Antibody Fv mutants against a tRNA 5-methylaminomethyl-2-thiouridine synthase

The target was tRNA 5-methylaminomethyl-2-thiouridine synthase from Bradyrhizobium, possibly a single domain of it.

Target sequence: MHIYQFHIAGLRPFHDREGMELPDAETAWAEALRLVRDIEGSLQPGESWSLDVVEDGTTIFRISLATEDLRIRRGSGPATTMTRSKTL

Starting Fv, numbered sequentially along the heavy (H:) and light (L:) chains: VH: EVQLVQSGAEVKKPGSSVKVSCKASGGSFSLLNISWVRQAPGQGLEWMGVILPFLGLTNYAQKFQGRVTITADESTSTAYMELSSLRSEDTAVYYCARFFLHSKKLESWGQGTLVTVSS VL: NFMLTQPHSVSESPGKTVTISCTRSSGSIGSNYVQWYQQRPGSAPTTVIYENSNRPSGVPDRFSGSIDSSSNSASLTISGLKTEDEADYYCQSGDNSPPSAVFGGGTKLTVL

Here is the predicted structure of the unmutated complex.
């Protein structure tokens, strides 16, 4: 068993102080993929973020997502914006 | 793995409110999504709502809209479900469970909290 | 805004096969994943099938799940029935915008 932390960088950063106790790096990777799938639905064009998996203080995996809004090159089109309600 | 432990059974009068706690361990609370599900005696499972702390979202089943409030306390790793204007038909076991946004799957169910509403 | 309809009860003899249906009222059954939960009296539900057809670790391979788009339904099939399979079974699906979950009404399985 190891403590795995899942840090998120980008527009919605998260510094994982608690971490999660998991048996191995394979299980930590599966958890990272589940977190990515839960978050990616809120991604807007032009946004980028990354998730670092840290095992006992050492970064062992990184997942990076980057998007580009190529409509900006047309000079006049509005950017697409996804709006979300929040209650926290 | 993630474990959810709920507060103890409660007996309430009609017209009052109840607030059930769900303490999470074994994971980073801000990254855990928590759903609430209830089950009246001899009845089926009924989804009440969900909180997604990282995304800052809360959603409630239409049946409970206006009576249910789901909150999270990051400092104690605890989610809460408050149900107001209690009626006898609100007598049920209330569960919290970890919710996965992609699959909509529920896992790591809490032990359940019996709430009895009687005169 | 949809419902999942299950038979109220099913029964079958040990060693036989039973299939529990879960019919979606509106929209496609394939639009969102279907989970199946087993619940014994006095206990929280436990997952026997997730994401339509996957078994969690520890669930016997005699449990299987499937989707049928023509009938707009999901099915849980339990082969080689054992008396320990006697329980309530719930199908569950959800929606994306906003995130939600929907349970079927539940099916009592009796093993005679």
């Amino acid at each position: 068993m190891h403590i795995y932390q899942f840090h998120i960088a980008g527009l919605r950063p998260f510094h994982d102080r608690e971490g999660m106790e998991l048996p191995d790096a394979e299980t930590a990777w599966a958890e990272a993929l589940r977190l990515v799938r839960d978050i990616e639905g809120s991604l807007q064009p032009g946004e980028s973020w990354s998730l670092d998996v840290v095992e006992d203080g050492t970064t062992i995996f990184r997942i990076s997502l980057a998007t580009e809004d190529l409509r900006i090159r047309r000079g006049s089109g509005p950017a697409t914006t996804m709006t979300r309600s929040k209650t926290l | 793995e993630v474990q959810l432990v709920q507060s103890g059974a409660e007996v309430k009068k009609p017209g009052s409110s109840v607030k059930v706690s769900c303490k999470a361990s074994g994971g980073s609370f801000s990254l855990l999504n928590i759903s609430w599900v209830r089950q009246a005696p001899g009845q089926g499972l009924e989804w009440m709502g969900v909180i997604l702390p990282f995304l800052g979202l809360t959603n409630y089943a239409q049946k409970f809209q206006g009576r249910v409030t789901i909150t999270a306390d990051e400092s104690t790793s605890t989610a809460y479900m408050e149900l107001s204007s209690l009626r006898s038909e609100d007598t049920a076991v209330y569960y919290c469970a970890r919710f996965f946004l992609h699959s909509k799957k529920l896992e790591s169910w809490g032990q359940g909290t019996l709430v009895t509403v009687s005169s | 805004n949809f419902m999942l309809t299950q038979p109220h009860s099913v029964s079958e003899s040990p060693g036989k096969t039973v299939t529990i249906s879960c019919t979606r009222s509106s929209g496609s059954i394939g639009s969102n994943y279907v989970q199946w939960y087993q619940q014994r009296p006095g206990s929280a539900p436990t997952t026997v099938i997730y994401e339509n057809s996957n078994r969690p670790s520890g669930v016997p391979d005699r449990f299987s799940g499937s989707i049928d788009s023509s009938s707009n339904s999901a099915s849980l099939t339990i082969s080689g029935l054992k008396t320990e399979d006697e329980a309530d079974y719930y199908c569950q699906s959800g929606d994306n915008s906003p995130p939600s979950a929907v349970f079927g009404g539940g099916t009592k399985l009796t093993v005679l």

All the structures and binding effects described here were computed, and none was measured.

1. The first mutant carried H:S28N, in CDR-H1. In the starting design, which served as the initial template, H:Ser28 rested against target Phe14 and made hydrogen bonds to target Asp16 and the backbone of target Gly19. The mutant scored far below the template. It could not be placed reliably on the target, so there were no new contacts to examine. Asparagine can also form hydrogen bonds, but its amide is larger and reaches farther than a serine hydroxyl, and it probably did not fit this close approach to the target loop.

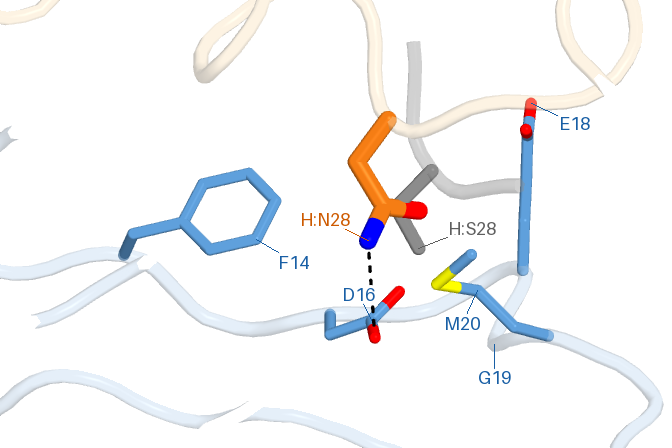
H:S28N near target Phe14, Asp16 and Gly19, with the old side chain in gray, the new one in orange and target residues in blue. In every panel, a dashed line is a polar contact in that particular model; only those that persist from model to model count as bonds in the text.

2. H:S28Y put an aromatic ring in place of the same serine, beside target Phe14, Asp16 and Gly19. Computed binding went down, though less steeply than with asparagine, and the serine stayed. Again the bound arrangement was uncertain. Both replacements were larger than serine, which suggested limited room, but size alone could not explain why the bulkier one cost less.

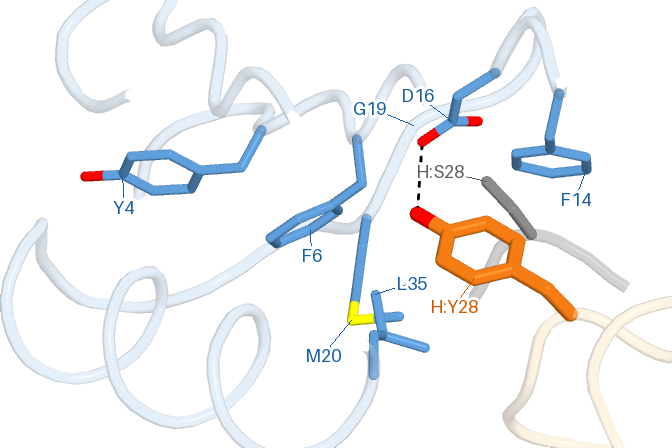
H:S28Y with surrounding target residues, including Phe6, Phe14, Asp16 and Met20.

3. Two positions along CDR-H1, H:S30L replaced a serine that also lay against target Phe14. The edit was predicted to be neutral and was not kept. H:Leu30 met the same ring and found no additional partner. A larger hydrophobic side chain can help when it buries more surface, but here it seemed to offer nothing beyond what serine already provided.

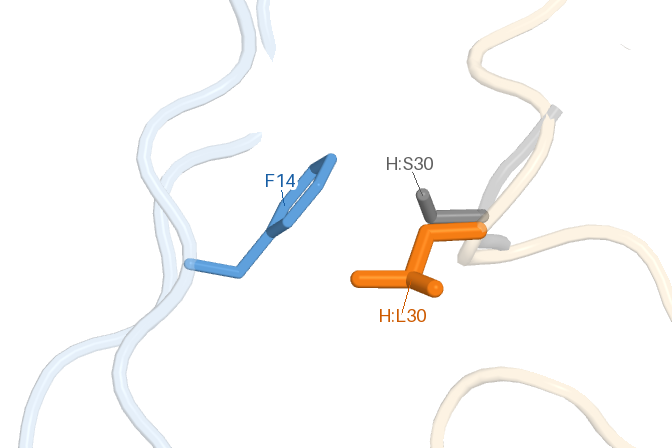
H:S30L beside target Phe14.

4. In CDR-H3, H:F100D put an acid in place of a phenyl ring that leaned on Arg34 of the target helix. The mutant scored about level with the template, which was retained. H:Asp100 stayed against target Arg34 and formed a salt bridge with it, and H:Arg98 also settled against that arginine. However, the new carboxylate lay near target Asp38, and the backbone of H:His102 lost its hydrogen bond to that residue. With opposite charges one helical turn apart on the target, attraction to one may have been cancelled by the disturbance at the other.

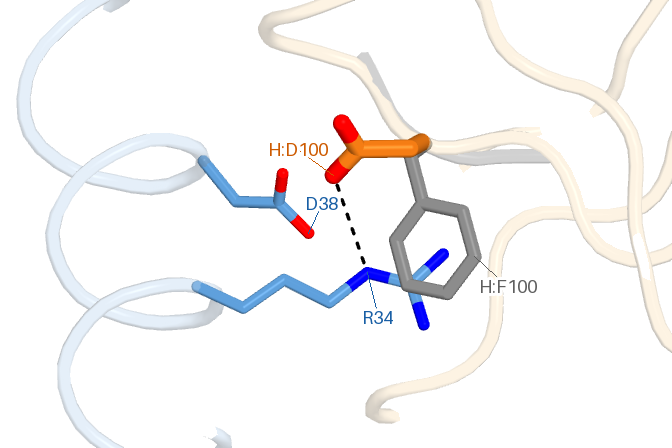
H:F100D with target Arg34 and Asp38.

5. H:F54Y added a hydroxyl to the CDR-H2 ring that sat among target Ile8, Arg12, Phe14 and Ile39. This was computed to be favorable, and the mutant became the template. H:Tyr54 preserved all of that packing and made a hydrogen bond to the backbone of target Arg12. The likely advantage was that the ring still covered a largely hydrophobic patch while the hydroxyl reached a polar group at its edge, so a bond was added with no contact given up.

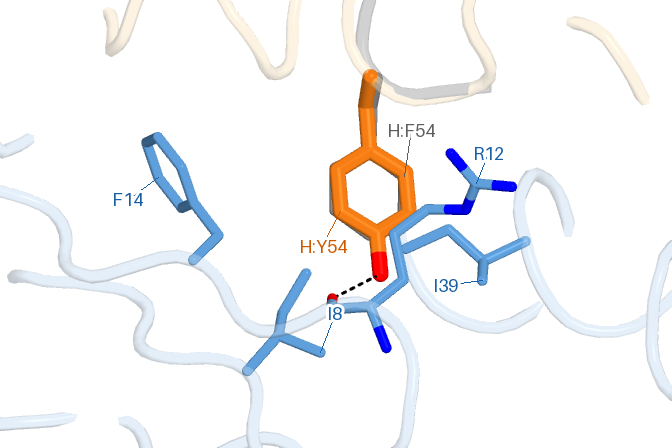
H:F54Y among target Ile8, Arg12, Phe14 and Ile39.

6. H:S30G removed the small side chain with which H:Ser30 touched target Phe14. Computed binding went up, and the edit was carried forward alongside H:F54Y. H:Gly30 only grazed target Phe14 and Glu18, and the contacts around it shifted. H:Gly26 gained a main-chain hydrogen bond with the backbone of target Glu21, while H:Ser28 gave up its contact with target Phe14 and its bond to target Gly19. Glycine allows backbone conformations that other residues disfavor, so the gain may have come from letting CDR-H1 settle differently along the target.

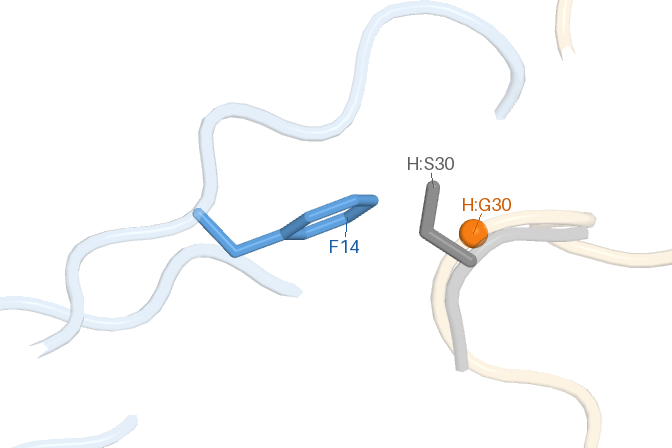
H:S30G beside target Phe14.

7. The next mutant combined H:N33S+H:H102Y. In CDR-H1, H:Asn33 had initially hydrogen-bonded to target Asp38 but only brushed it in the current template. In CDR-H3, H:His102 lay against target Arg37 and bonded through its backbone to target Asp38. The pair was superior by the score, and both edits entered the template. H:Ser33 remained at the margin of target Asp38, H:Tyr102 kept the histidine's contacts, and H:Glu107 regained a salt bridge to target Arg34 that had been present at the start. Tyrosine may have offered a broader face to target Arg37, or serine may have left CDR-H3 more room. Neither edit was tried alone, so the credit could not be assigned.

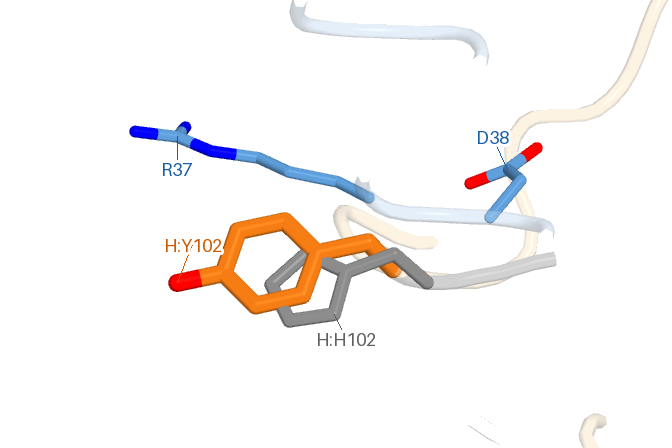
H:H102Y with target Arg37 and Asp38.

8. H:G30I introduced a branched side chain where the glycine made only glancing contact with target Phe14. The edit was predicted to be deleterious, so glycine remained. H:Ile30 pressed against target Phe14, and H:Ser28 returned to that ring at the expense of its contact with target Met20. Target Glu18 lost its hydrogen bonds to the H:Phe29 backbone and to framework H:Ser77. Leucine had merely matched serine, and glycine had now outscored both serine and isoleucine. A side chain here seemed to buy local packing at the cost of a better fit for the rest of the loop.

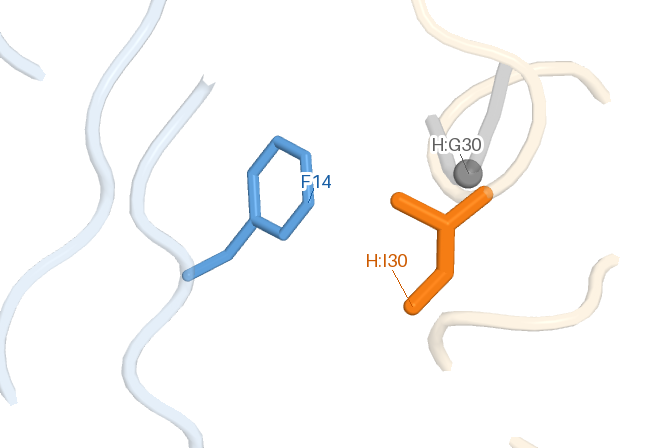
H:G30I beside target Phe14.

9. H:Y54D exchanged the tyrosine for a short acid. The old residue contacted target Ile8, Arg12, Phe14 and Ile39 and bonded to the backbone of that arginine. Computed binding fell sharply, and the edit was dropped. No dependable model of the complex emerged. Although the nearby arginine might look like a partner for aspartate, the swap probably removed the ring's packing and left a charge facing hydrophobic side chains, where shedding its water would be costly.

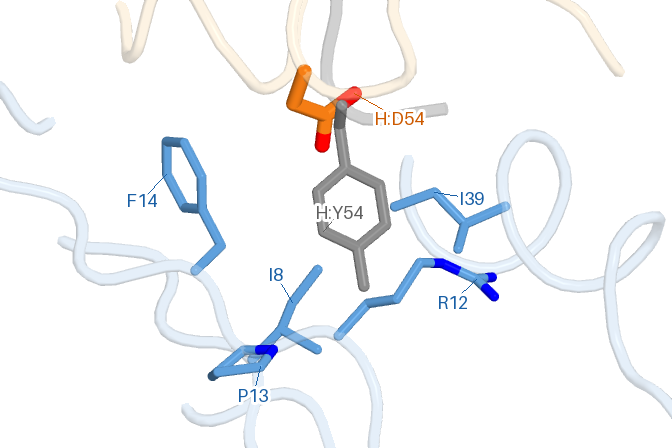
H:Y54D, laid onto the template's pose, with target Ile8, Arg12, Pro13, Phe14 and Ile39.

10. H:F29R+H:R98G altered CDR-H1 and the base of CDR-H3 together. H:Phe29 bonded through its backbone to target Glu18, while H:Arg98 formed a salt bridge with target Glu31 and sat near the like charge of target Arg34. The mutant was far inferior by the score and was set aside. Its position on the target was too uncertain to read contacts from. Glycine could not have kept the salt bridge, and a phenylalanine at this CDR-H1 position commonly points inward to support the loop, a job for which arginine is poorly suited. Either edit, or both, could have caused the loss.

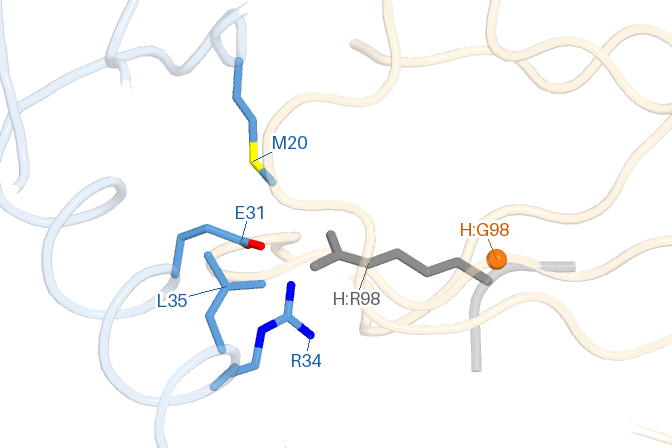
H:R98G, superposed on the template's pose, with target Met20, Glu31, Arg34 and Leu35.

11. H:Y54W+H:F100E enlarged the ring lying among target Ile8, Arg12, Phe14 and Ile39, and replaced the phenylalanine on target Arg34 with glutamate. The combination was computed to be unfavorable, leaving the template unchanged. H:Trp54 kept the same neighbors and a hydrogen bond to the target Arg12 backbone. H:Glu100 lay along target Arg34 and formed a salt bridge with it, and H:Arg98 gained contact with that arginine too. These contacts did not explain the decline. The earlier neutral result for H:F100D hinted that tryptophan was the poorer fit, but that involved a different acid on a different template.

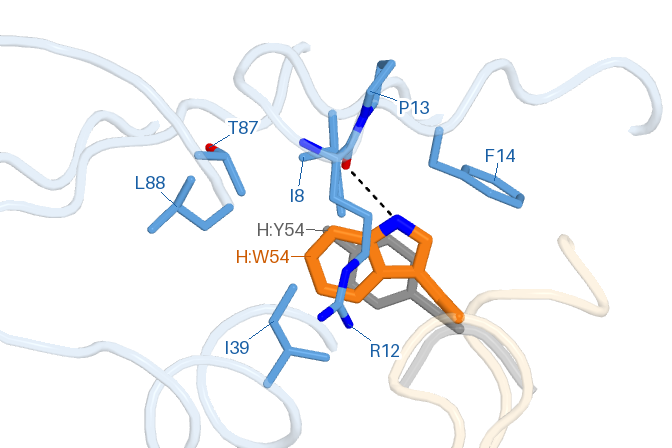
H:Y54W with nearby target residues, including Ile8, Arg12, Phe14, Ile39 and Leu88.

12. In H:Y54I+H:R98M, isoleucine replaced the tyrosine on the patch around target Phe14 and Ile39, and methionine replaced the arginine paired with target Glu31. This mutant was predicted to be strongly deleterious, and neither edit was kept. The modelling gave no trustworthy binding mode. Isoleucine is hydrophobic but lacks the reach, flat face and hydroxyl of tyrosine, while methionine keeps much of arginine's length without its charge. The two effects could not be separated. Both mutants lacking H:Arg98 scored very poorly, which was consistent with an important salt bridge, but each carried another plausible cause.

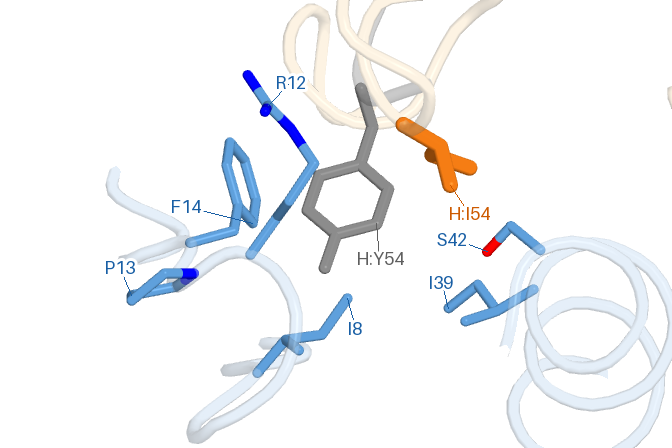
H:Y54I, laid onto the template's pose, near target Ile8, Arg12, Phe14, Ile39 and Ser42.

13. H:T58Q lengthened a CDR-H2 residue that had no persistent contact with the target. Computed binding was essentially unchanged, and the template kept its threonine. H:Gln58 found no stable partner either, although the target's C-terminal stretch lay nearby. The side chain probably remained in solvent, where one polar residue would serve about as well as another.

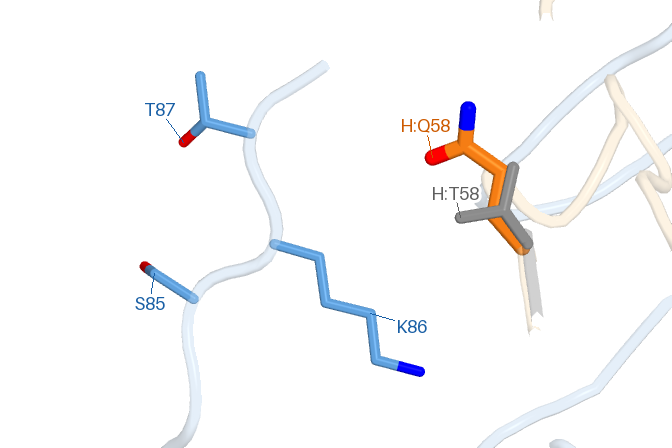
H:T58Q with target Ser85, Lys86 and Thr87.

14. H:K105D reversed the charge of a CDR-H3 lysine that sat close to the positive side chain of target Arg34. The mutant scored neither clearly above nor below the template and was not adopted. H:Asp105 did form a salt bridge with that arginine, turning an apparent repulsion into an attraction. Exposed ion pairs often yield little because water already solvates both partners well, and target Arg34 was already paired with H:Glu107. As with H:F100D, an extra acid at this arginine brought no net predicted gain.

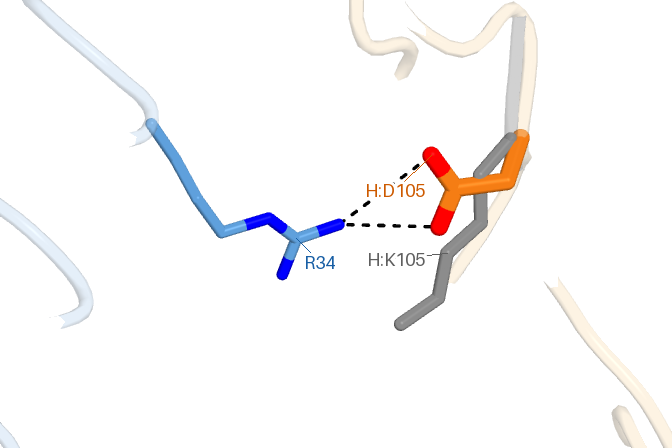
H:K105D beside target Arg34.

15. H:T58I+L:P98I placed an isoleucine in each chain. H:Thr58 had no lasting target contact, whereas L:Pro98, in CDR-L3, touched the target's terminal Leu88. The pair was predicted to be neutral, and the template stood. Neither isoleucine engaged the target consistently, so the proline's contact was lost without evident cost. That contact was probably peripheral, although opposing effects of the two edits could not be excluded.

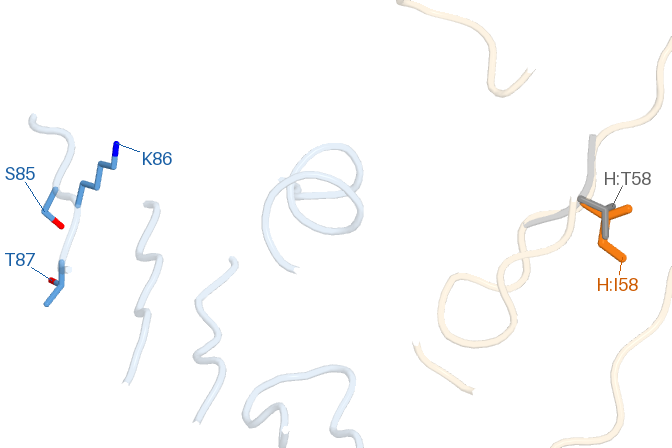
H:T58I with target Ser85, Lys86 and Thr87.

The best design overall was mutant 7, which carried H:S30G+H:N33S+H:F54Y+H:H102Y. It scored far above the starting Fv, and its interface was predicted with confidence.

Final sequence: VH: EVQLVQSGAEVKKPGSSVKVSCKASGGSFGLLSISWVRQAPGQGLEWMGVILPYLGLTNYAQKFQGRVTITADESTSTAYMELSSLRSEDTAVYYCARFFLYSKKLESWGQGTLVTVSS VL: NFMLTQPHSVSESPGKTVTISCTRSSGSIGSNYVQWYQQRPGSAPTTVIYENSNRPSGVPDRFSGSIDSSSNSASLTISGLKTEDEADYYCQSGDNSPPSAVFGGGTKLTVL

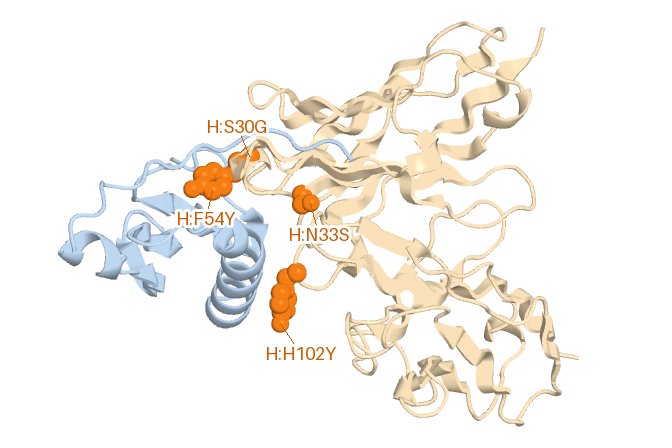
The whole final complex, with the target in pale blue, the binder in pale orange and the side chains that differ from the start as orange spheres.

Against this target, the predictions favored an interface carried almost entirely by the heavy chain. The clearest preference was for H:Tyr54, whose ring covered target Ile8, Arg12, Phe14 and Ile39 and whose hydroxyl could reach the target backbone. H:Leu31 and H:Leu55, which were never varied, extended the hydrophobic contact over target Phe14, Leu35 and Ile39. Along the target stretch from Phe14 to Glu21, the predictions favored small residues: serine at H:28 to bond with target Asp16, and glycine at H:30, which accompanied backbone hydrogen bonds from CDR-H1 to target Glu18 and Glu21.

On the target helix, the favored design paired H:Arg98 with target Glu31 and H:Glu107 with target Arg34. It laid H:Phe100 and H:Tyr102 against target Arg34 and Arg37, and held target Asp38 through the backbone of H:Leu101 and H:Tyr102. H:Ser33 and H:Tyr102 were supported only as a pair.

The predictions argued against larger residues at H:28, a bulky replacement for H:Gly30 and an acid at H:54. Less directly, since the evidence came from double mutants, they cautioned against tryptophan or isoleucine at H:54 and against replacing H:Phe29 or H:Arg98. Extra acids near target Arg34, and edits at H:58 or L:98, offered no computed gain.